The binder covered a mostly helical surface of dual specificity protein phosphatase 18, where exposed aromatic and aliphatic side chains lay among scattered charges. It was a 76-residue minibinder with three helices. Nothing here was measured at the bench: structures and outcomes alike were computed predictions.

Target sequence: MTSLTSAFPTQFQQPSVNGLSQITRSLYISSGAAANNKLLLSSKQITTVINVSVEVVNTFYENIQYMQVPVADAPISCLYDFFDPIADHIHSVEMKEGRTLLHCAAGVSHSAALCLAYLMKYHAMSQLDAHTWTKFCRPII

Starting binder sequence: MKKPEWMSEEEWAEILEALDYLAKRKPEREPKFPPDVTPEQIEELARRAEEAARRGDPEDAHAYRSLLASIARAAQ

Modelled complex:
């Protein structure tokens, strides 16, 4: 049994990477590992998963709709083309009273950028406010 | 904005390019602030603004103060 009172800094290093970070009432971001945890998705009532990677395999859990955005090996310009359609999709899910999980492999760069696009388009947040809020909700970004 | 220490220069450049692209787009609707921000979150944002100012990081302090101001306006 490992002692948690030793020099192990688990509490300061407990990464939001291992869980879902809630950005809005209907939008969460995470790593691919967290996206493969059925109980975690059920606990947050996730109804749509947007997988922003080529390397994370969708589990296709029942009653969850899946979309894949395969940008992990793509040029940055390919990500730009997804900003509007992904933001529109997140919004449409919210309008149907659903909840979206947006993830990439680590949940730090590409999913964050798409999250900012959504906040800026549908909540009219400035770039600064969207980034500051997202980083507040998920500090690792 | 400052690059987080843990992030690579390439990842940061990619984020900055995406942010620049987004900044050139015009909003289509009146602003609505999206989150159900709790009093606890507001207190933490204020604490971070104060901490950033104390450590001499005016860009971070401004970012948190801007967000707090936006939250206050949206609550009216």
């Amino acid at each position: 049994m490992t002692s948690l009172t030793s020099a192990f800094p688990t509490q300061f290093q407990q990464p939001s990477v291992n869980g879902l970070s809630q950005i809005t009432r209907s939008l969460y971001i995470s790593s691919g590992a967290a996206a493969n945890n059925k109980l975690l998705l059920s606990s947050k009532q996730i109804t749509t998963v947007i997988n922003v990677s080529v390397e994370v395999v969708n589990t296709f859990y029942e009653n969850i709709q899946y979309m894949q955005v395969p940008v992990a090996d793509a040029p940055i310009s390919c990500l730009y083309d997804f900003f509007d359609p992904i933001a529109d999709h997140i919004h449409s899910v919210e309008m149907k009273e659903g909840r979206t999980l947006l993830h990439c492999a680590a949940g730090v760069s590409h999913s964050a950028a798409l999250c900012l696009a959504y906040l800026m388009k549908y909540h009219a947040m400035s770039q600064l406010d969207a980034h500051t809020w997202t980083k507040f909700c998920r500090p690792i970004i | 904005m400052k690059k987080p220490e843990w992030m690579s220069e390439e990842e940061w450049a990619e984020i900055l390019e995406a942010l620049d692209y987004l900044a050139k787009r015009k909003p289509e609707r009146e602003p609505k602030f999206p989150p159900d921000v709790t009093p606890e979150q507001i207190e933490e944002l204020a604490r971070r603004a104060e901490e950033a100012a104390r450590r001499g990081d005016p860009e971070d302090a401004h970012a948190y103060r801007s967000l707090l101001a936006s939250i206050a306006r949206a609550a009216q």

In the starting model, binder helix 1 lay across the target's Tyr80, Phe83, Leu116 and Met120. The following loop reached target Met125 and Trp133, helix 2 leaned on target Phe136, and helix 3 met target Asp129 and Thr132.

Step 1 concerned A63T+L67H, and the variant was predicted to bind far more loosely than the start. Binder Ala63 had rested on target Thr132, while Leu67 had fitted against target Asp129, Thr132 and Trp133. The variant could not be placed reliably, so its contacts were unknown. A polar imidazole may have suited the leucine's niche poorly, or the branched threonine may have crowded its neighbour.

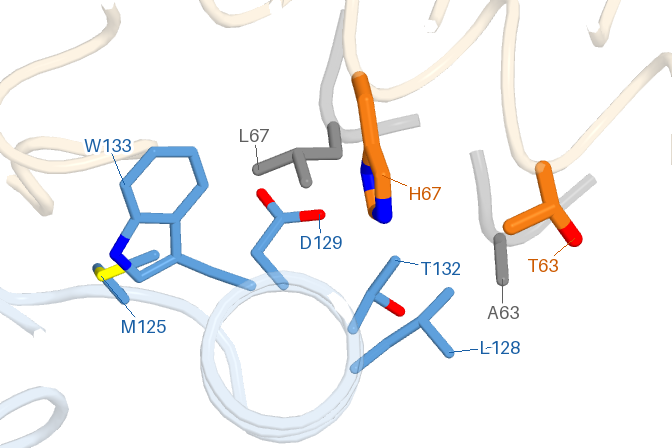
A63T+L67H laid onto the earlier pose, with old side chains gray, new ones orange, and target residues including Asp129, Thr132 and Trp133 blue. Here and below, any dashes link polar atoms that lie close in one sampled model; a bond that most other predictions lack is treated as absent in the text.

Step 2 was K26Y, and in silico its affinity improved over the start. Lys26, in the loop after binder helix 1, had made no lasting contact. The tyrosine lay against target Phe83, Ala117, Met120 and Lys121 and hydrogen-bonded to Asp84. A ring with a polar tip probably suited this hydrophobic patch and its charged rim. The pose also shifted, bringing binder Glu28 onto target Ser126. K26Y was carried forward.

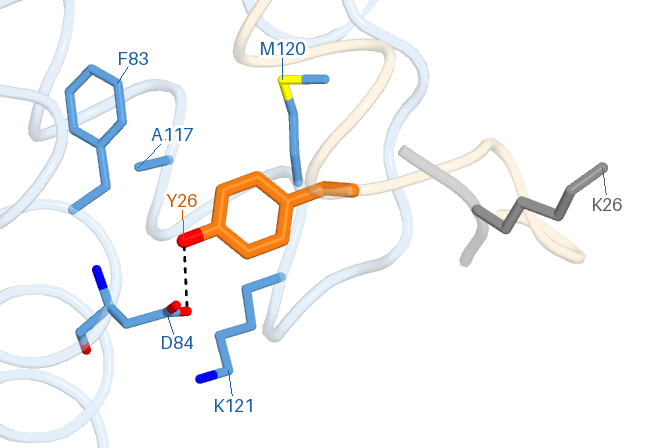
K26Y beside target Phe83, Asp84, Ala117, Met120 and Lys121, with the old binder laid onto the new pose.

With F33L+S66H in step 3, the modelled grip was about the same as that of the best design so far. Binder residue 33 exchanged packing on target Met125 for packing and a main-chain hydrogen bond with His123. Binder His66 kept the serine's hydrogen bond to target Asp129 and also reached Leu128. These contacts brought no net gain, and the pair was dropped.

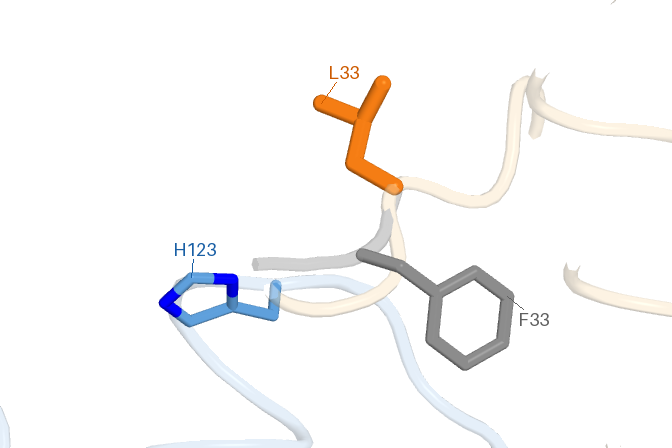
F33L near target His123, with the old binder laid onto the new pose.

As for H62Y in step 4, predicted binding matched the best design so far. In binder helix 3, His62 had only grazed target Leu128, whereas tyrosine settled against it. This contact was apparently too peripheral to matter, and histidine stayed.

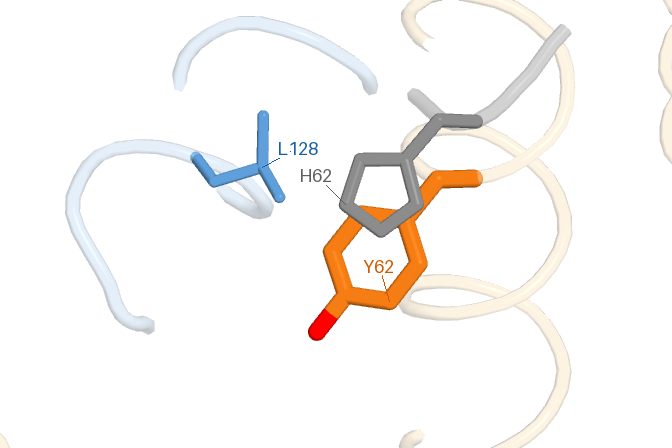
H62Y next to target Leu128.

In step 5, the computed affinity of L19T+L22G was on par with the best design so far. In binder helix 1, glycine gave up most of Leu22's packing against target Phe83, Leu116, Ala117 and Met120. Thr19 kept the leucine's contact with target Gln127, added a hydrogen bond to it and reached Leu116. Gains there and elsewhere may have offset the loss, but neither substitution was tested alone or kept.

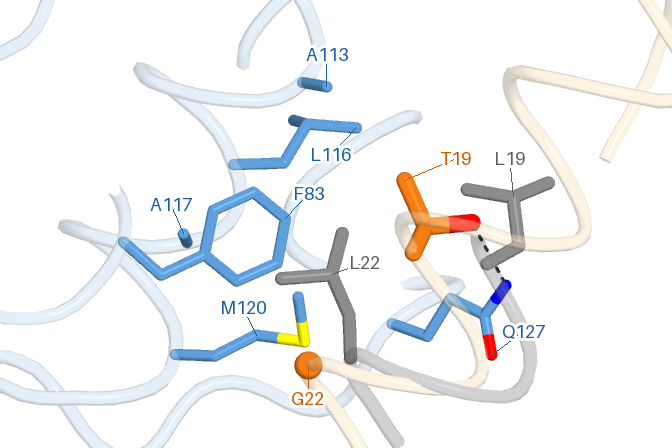
L19T+L22G among target Phe83, Leu116, Ala117, Met120 and Gln127.

With P35D in step 6, the binder was predicted to grip the target worse. In the current pose, neither proline nor aspartate at this binder loop position touched the target consistently, so contacts did not explain the decline. Proline restricts the backbone and may have held the loop in a useful shape. It was retained.

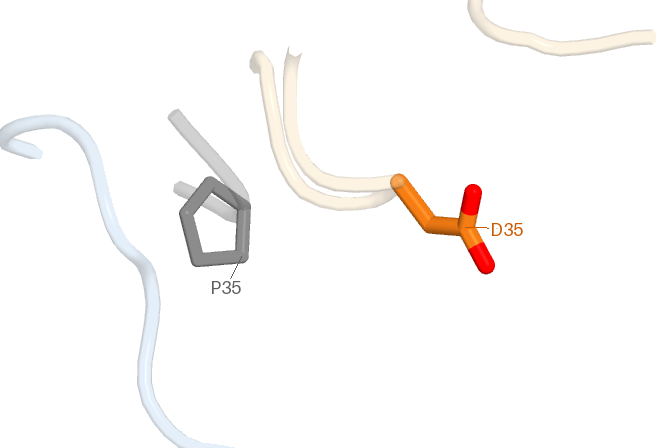
P35D with the old binder laid onto the new pose and no target residue near enough to draw.

Step 7 tested E44Q, which was expected to bind just like the best design so far. Both side chains, projecting from binder helix 2, lay against target Phe136, suggesting that their similar shape mattered more than charge. Glu44 remained.

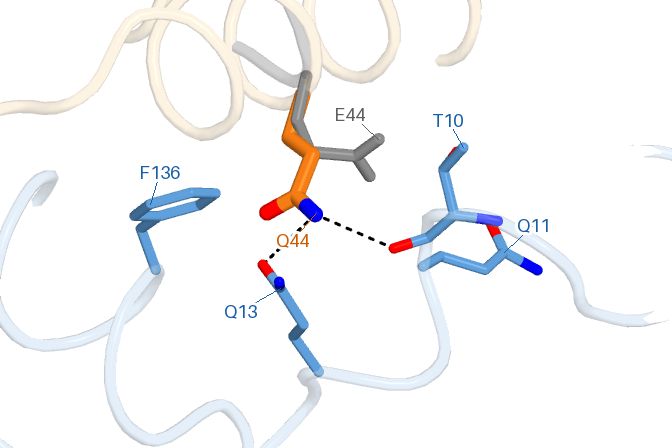
E44Q with target Phe136, Thr10, Gln11 and Gln13.

Step 8 was E17D+S66H, and in silico its affinity rose above the best design so far. Binder Glu17 had only brushed target Tyr80, while Asp17 hydrogen-bonded to it through the backbone. Binder His66 again added packing on target Leu128 while preserving the bond to Asp129. The same histidine contacts had brought no gain alongside F33L, so the credit could not be assigned to either substitution. Both were carried forward with K26Y.

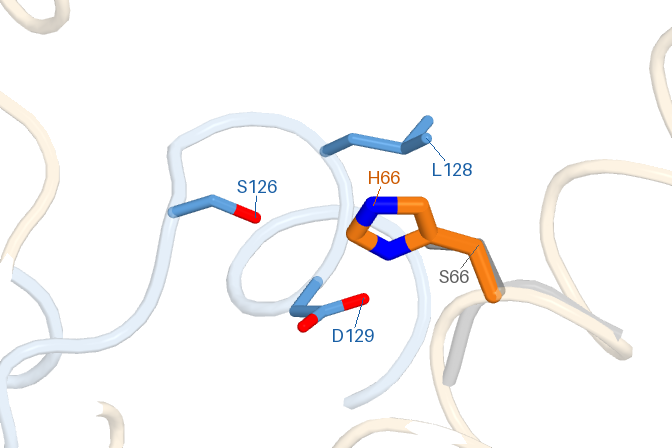
S66H beside target Ser126, Leu128 and Asp129.

With E43R in step 9, the predicted grip stayed about the same. Neither residue at this position in binder helix 2 engaged the target steadily, which probably explained why reversing the charge mattered little. Binder Glu14 lost a hydrogen bond to the backbone of target Ile76 without evident cost. The substitution was set aside.

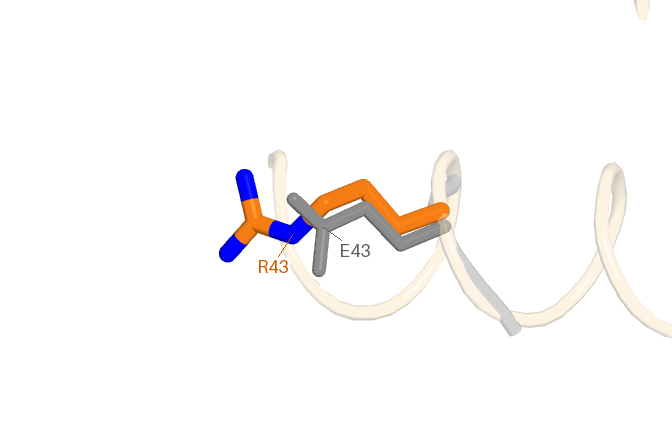
E43R, with no target residue close enough to show.

For Y21F in step 10, modelled binding was much like that of the best design so far. Either ring on binder helix 1 packed against target Tyr80 and Phe83, so the hydroxyl appeared dispensable. Tyr21 stayed.

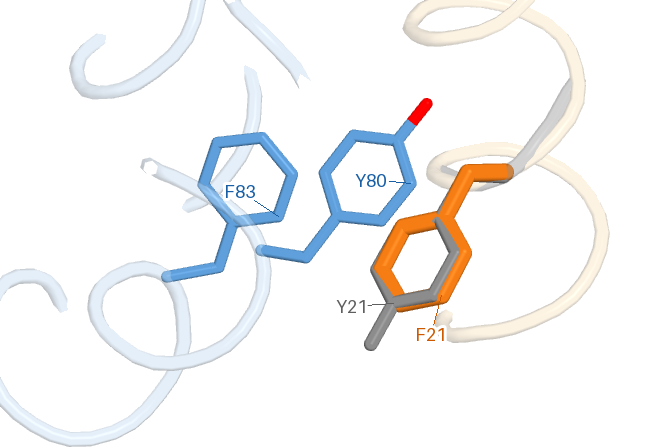
Y21F against target Tyr80 and Phe83.

In step 11, the computed affinity of K32A improved over the best design so far. Binder Lys32 had packed against target His123 and shared a main-chain hydrogen bond with it. Alanine scarcely reached the target, but binder Phe33 took over backbone bonding to His123 while leaving target Met125, and binder Pro35 replaced Pro34 against target Thr24. The benefit therefore seemed to come from the loop settling differently. K32A was carried forward.

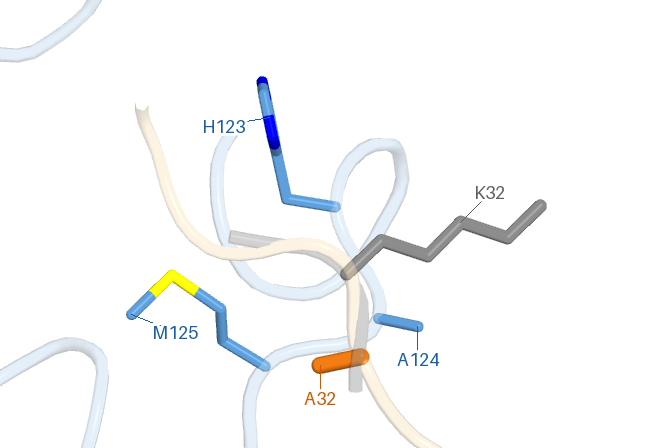
K32A near target His123, Ala124 and Met125.

With Y26D+S70P in step 12, the binder was predicted to grip far worse. Asp26 lost the tyrosine's hydrogen bond to target Asp84 and its packing on Ala117, Met120 and Lys121, while binder Pro70 lost the serine's bond to target Asp129. Aspartate could have been repelled by target Asp84, and proline could have distorted binder helix 3. Their shares of the damage were unresolved, and both were discarded.

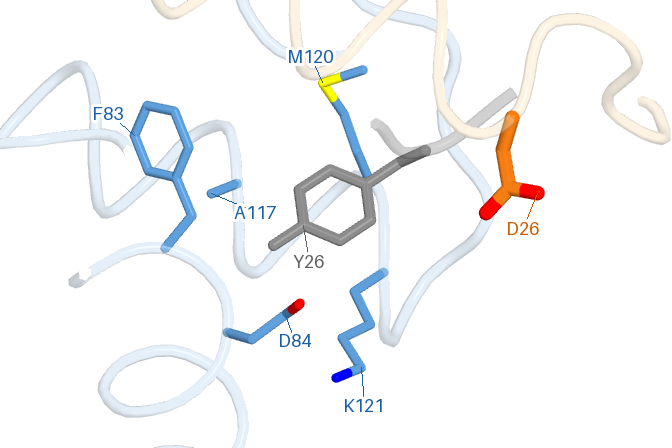
Y26D with target Phe83, Asp84, Ala117, Met120 and Lys121.

Step 13 concerned E14K+E51I, expected to bind about as tightly as the best design so far. Glu14 in binder helix 1 had touched target Pro75 and hydrogen-bonded to the Ile76 backbone, whereas lysine merely skimmed Ile76. Binder position 51, in helix 2, had no stable contact in either form. As in step 9, the Glu14 bond looked expendable. Neither substitution was kept.

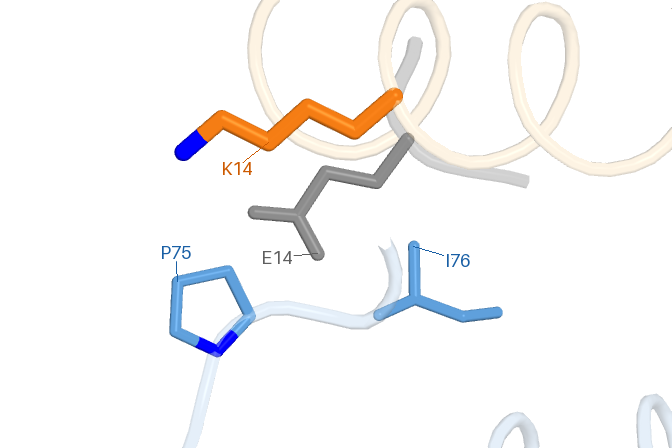
E14K beside target Pro75 and Ile76.

Step 14 was L45K+E51K, and in silico its affinity fell far below the best design so far. Leu45 in binder helix 2 had packed against target Phe136, but lysine hardly touched it or Trp133. The binder loop also lost its hold on target His123 and Thr24. Binder position 51 again made no lasting contact and had tolerated isoleucine, so a charge beside the target's aromatic rings was the likelier cause, though L45K was not isolated. The pair was rejected.

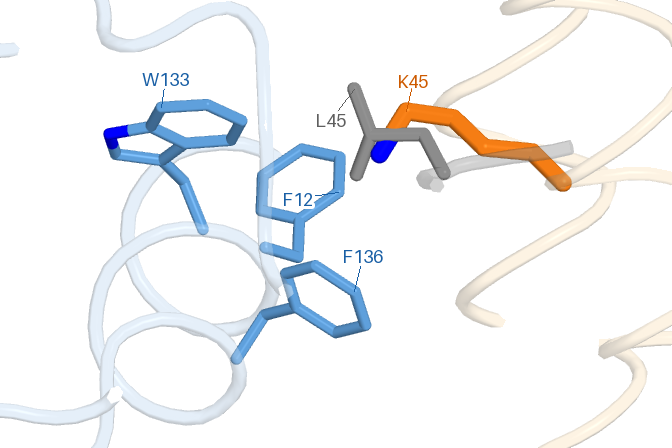
L45K near target Phe12, Trp133 and Phe136.

With I15H in step 15, the modelled grip was about the same. Ile15 in binder helix 1 had made only glancing contact with target Ile76 and Ser109, while histidine hydrogen-bonded to target His131. The new bond may only have repaid the cost of removing water from the polar groups. Ile15 was retained.

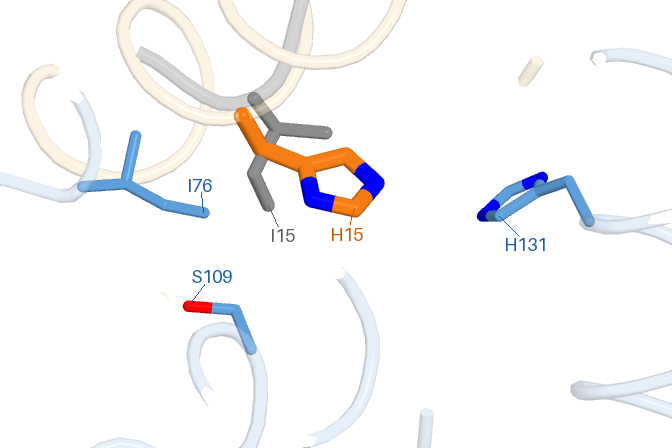
I15H with target Ile76, Ser109 and His131.

As for D20M in step 16, predicted binding was level with the best design so far. Asp20 in binder helix 1 had lightly touched target Gln127, and methionine found no steady partner. The position seemed to contribute little, and Asp20 stayed.

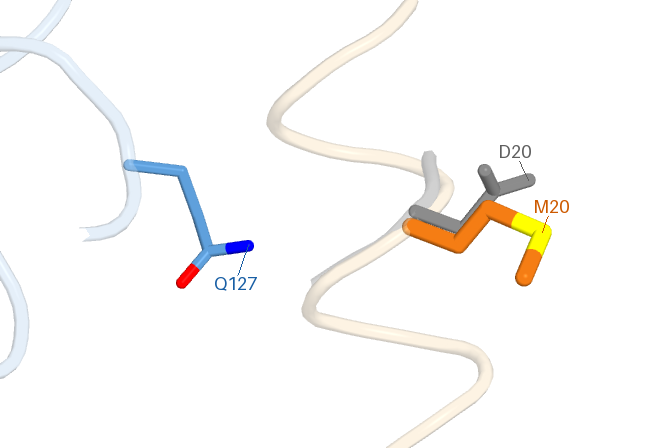
D20M near target Gln127.

The best design overall came from step 11 and carried E17D+K26Y+K32A+S66H. It was predicted to bind far better than the start, with a confidently modelled interface.

Final binder sequence: MKKPEWMSEEEWAEILDALDYLAKRYPEREPAFPPDVTPEQIEELARRAEEAARRGDPEDAHAYRHLLASIARAAQ

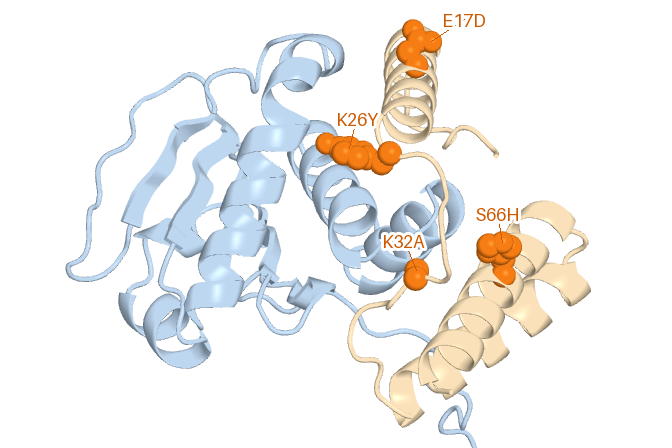
The final complex, with the target pale blue, the binder pale orange and the side chains of E17D+K26Y+K32A+S66H as orange spheres.

The predictions most clearly favored tyrosine at binder position 26, with its ring on target Ala117, Met120 and Lys121 and a hydrogen bond to Asp84. Nearby, either tyrosine or phenylalanine at binder position 21 served target Tyr80 and Phe83. Binder Leu22 filled the adjoining patch, although glycine was tolerated together with Thr19. In the binder loop, the models preferred alanine at 32 and proline at 35, with backbone bonding to target His123.

On the other helices, they favored hydrophobic binder Leu45 against target Phe136 and binder Leu67 against target Thr132 and Trp133, with hydrogen-bonding side chains at binder positions 66 and 70 facing target Asp129. Binder His66 and Asp17 were supported only as a pair. The substitutions to avoid, each seen only within a pair, were aspartate at 26, lysine at 45, histidine at 67 with threonine at 63, and proline at 70. Extra contacts at binder positions 15 and 62, or altered charges at 20, 43 and 44, offered no predicted gain.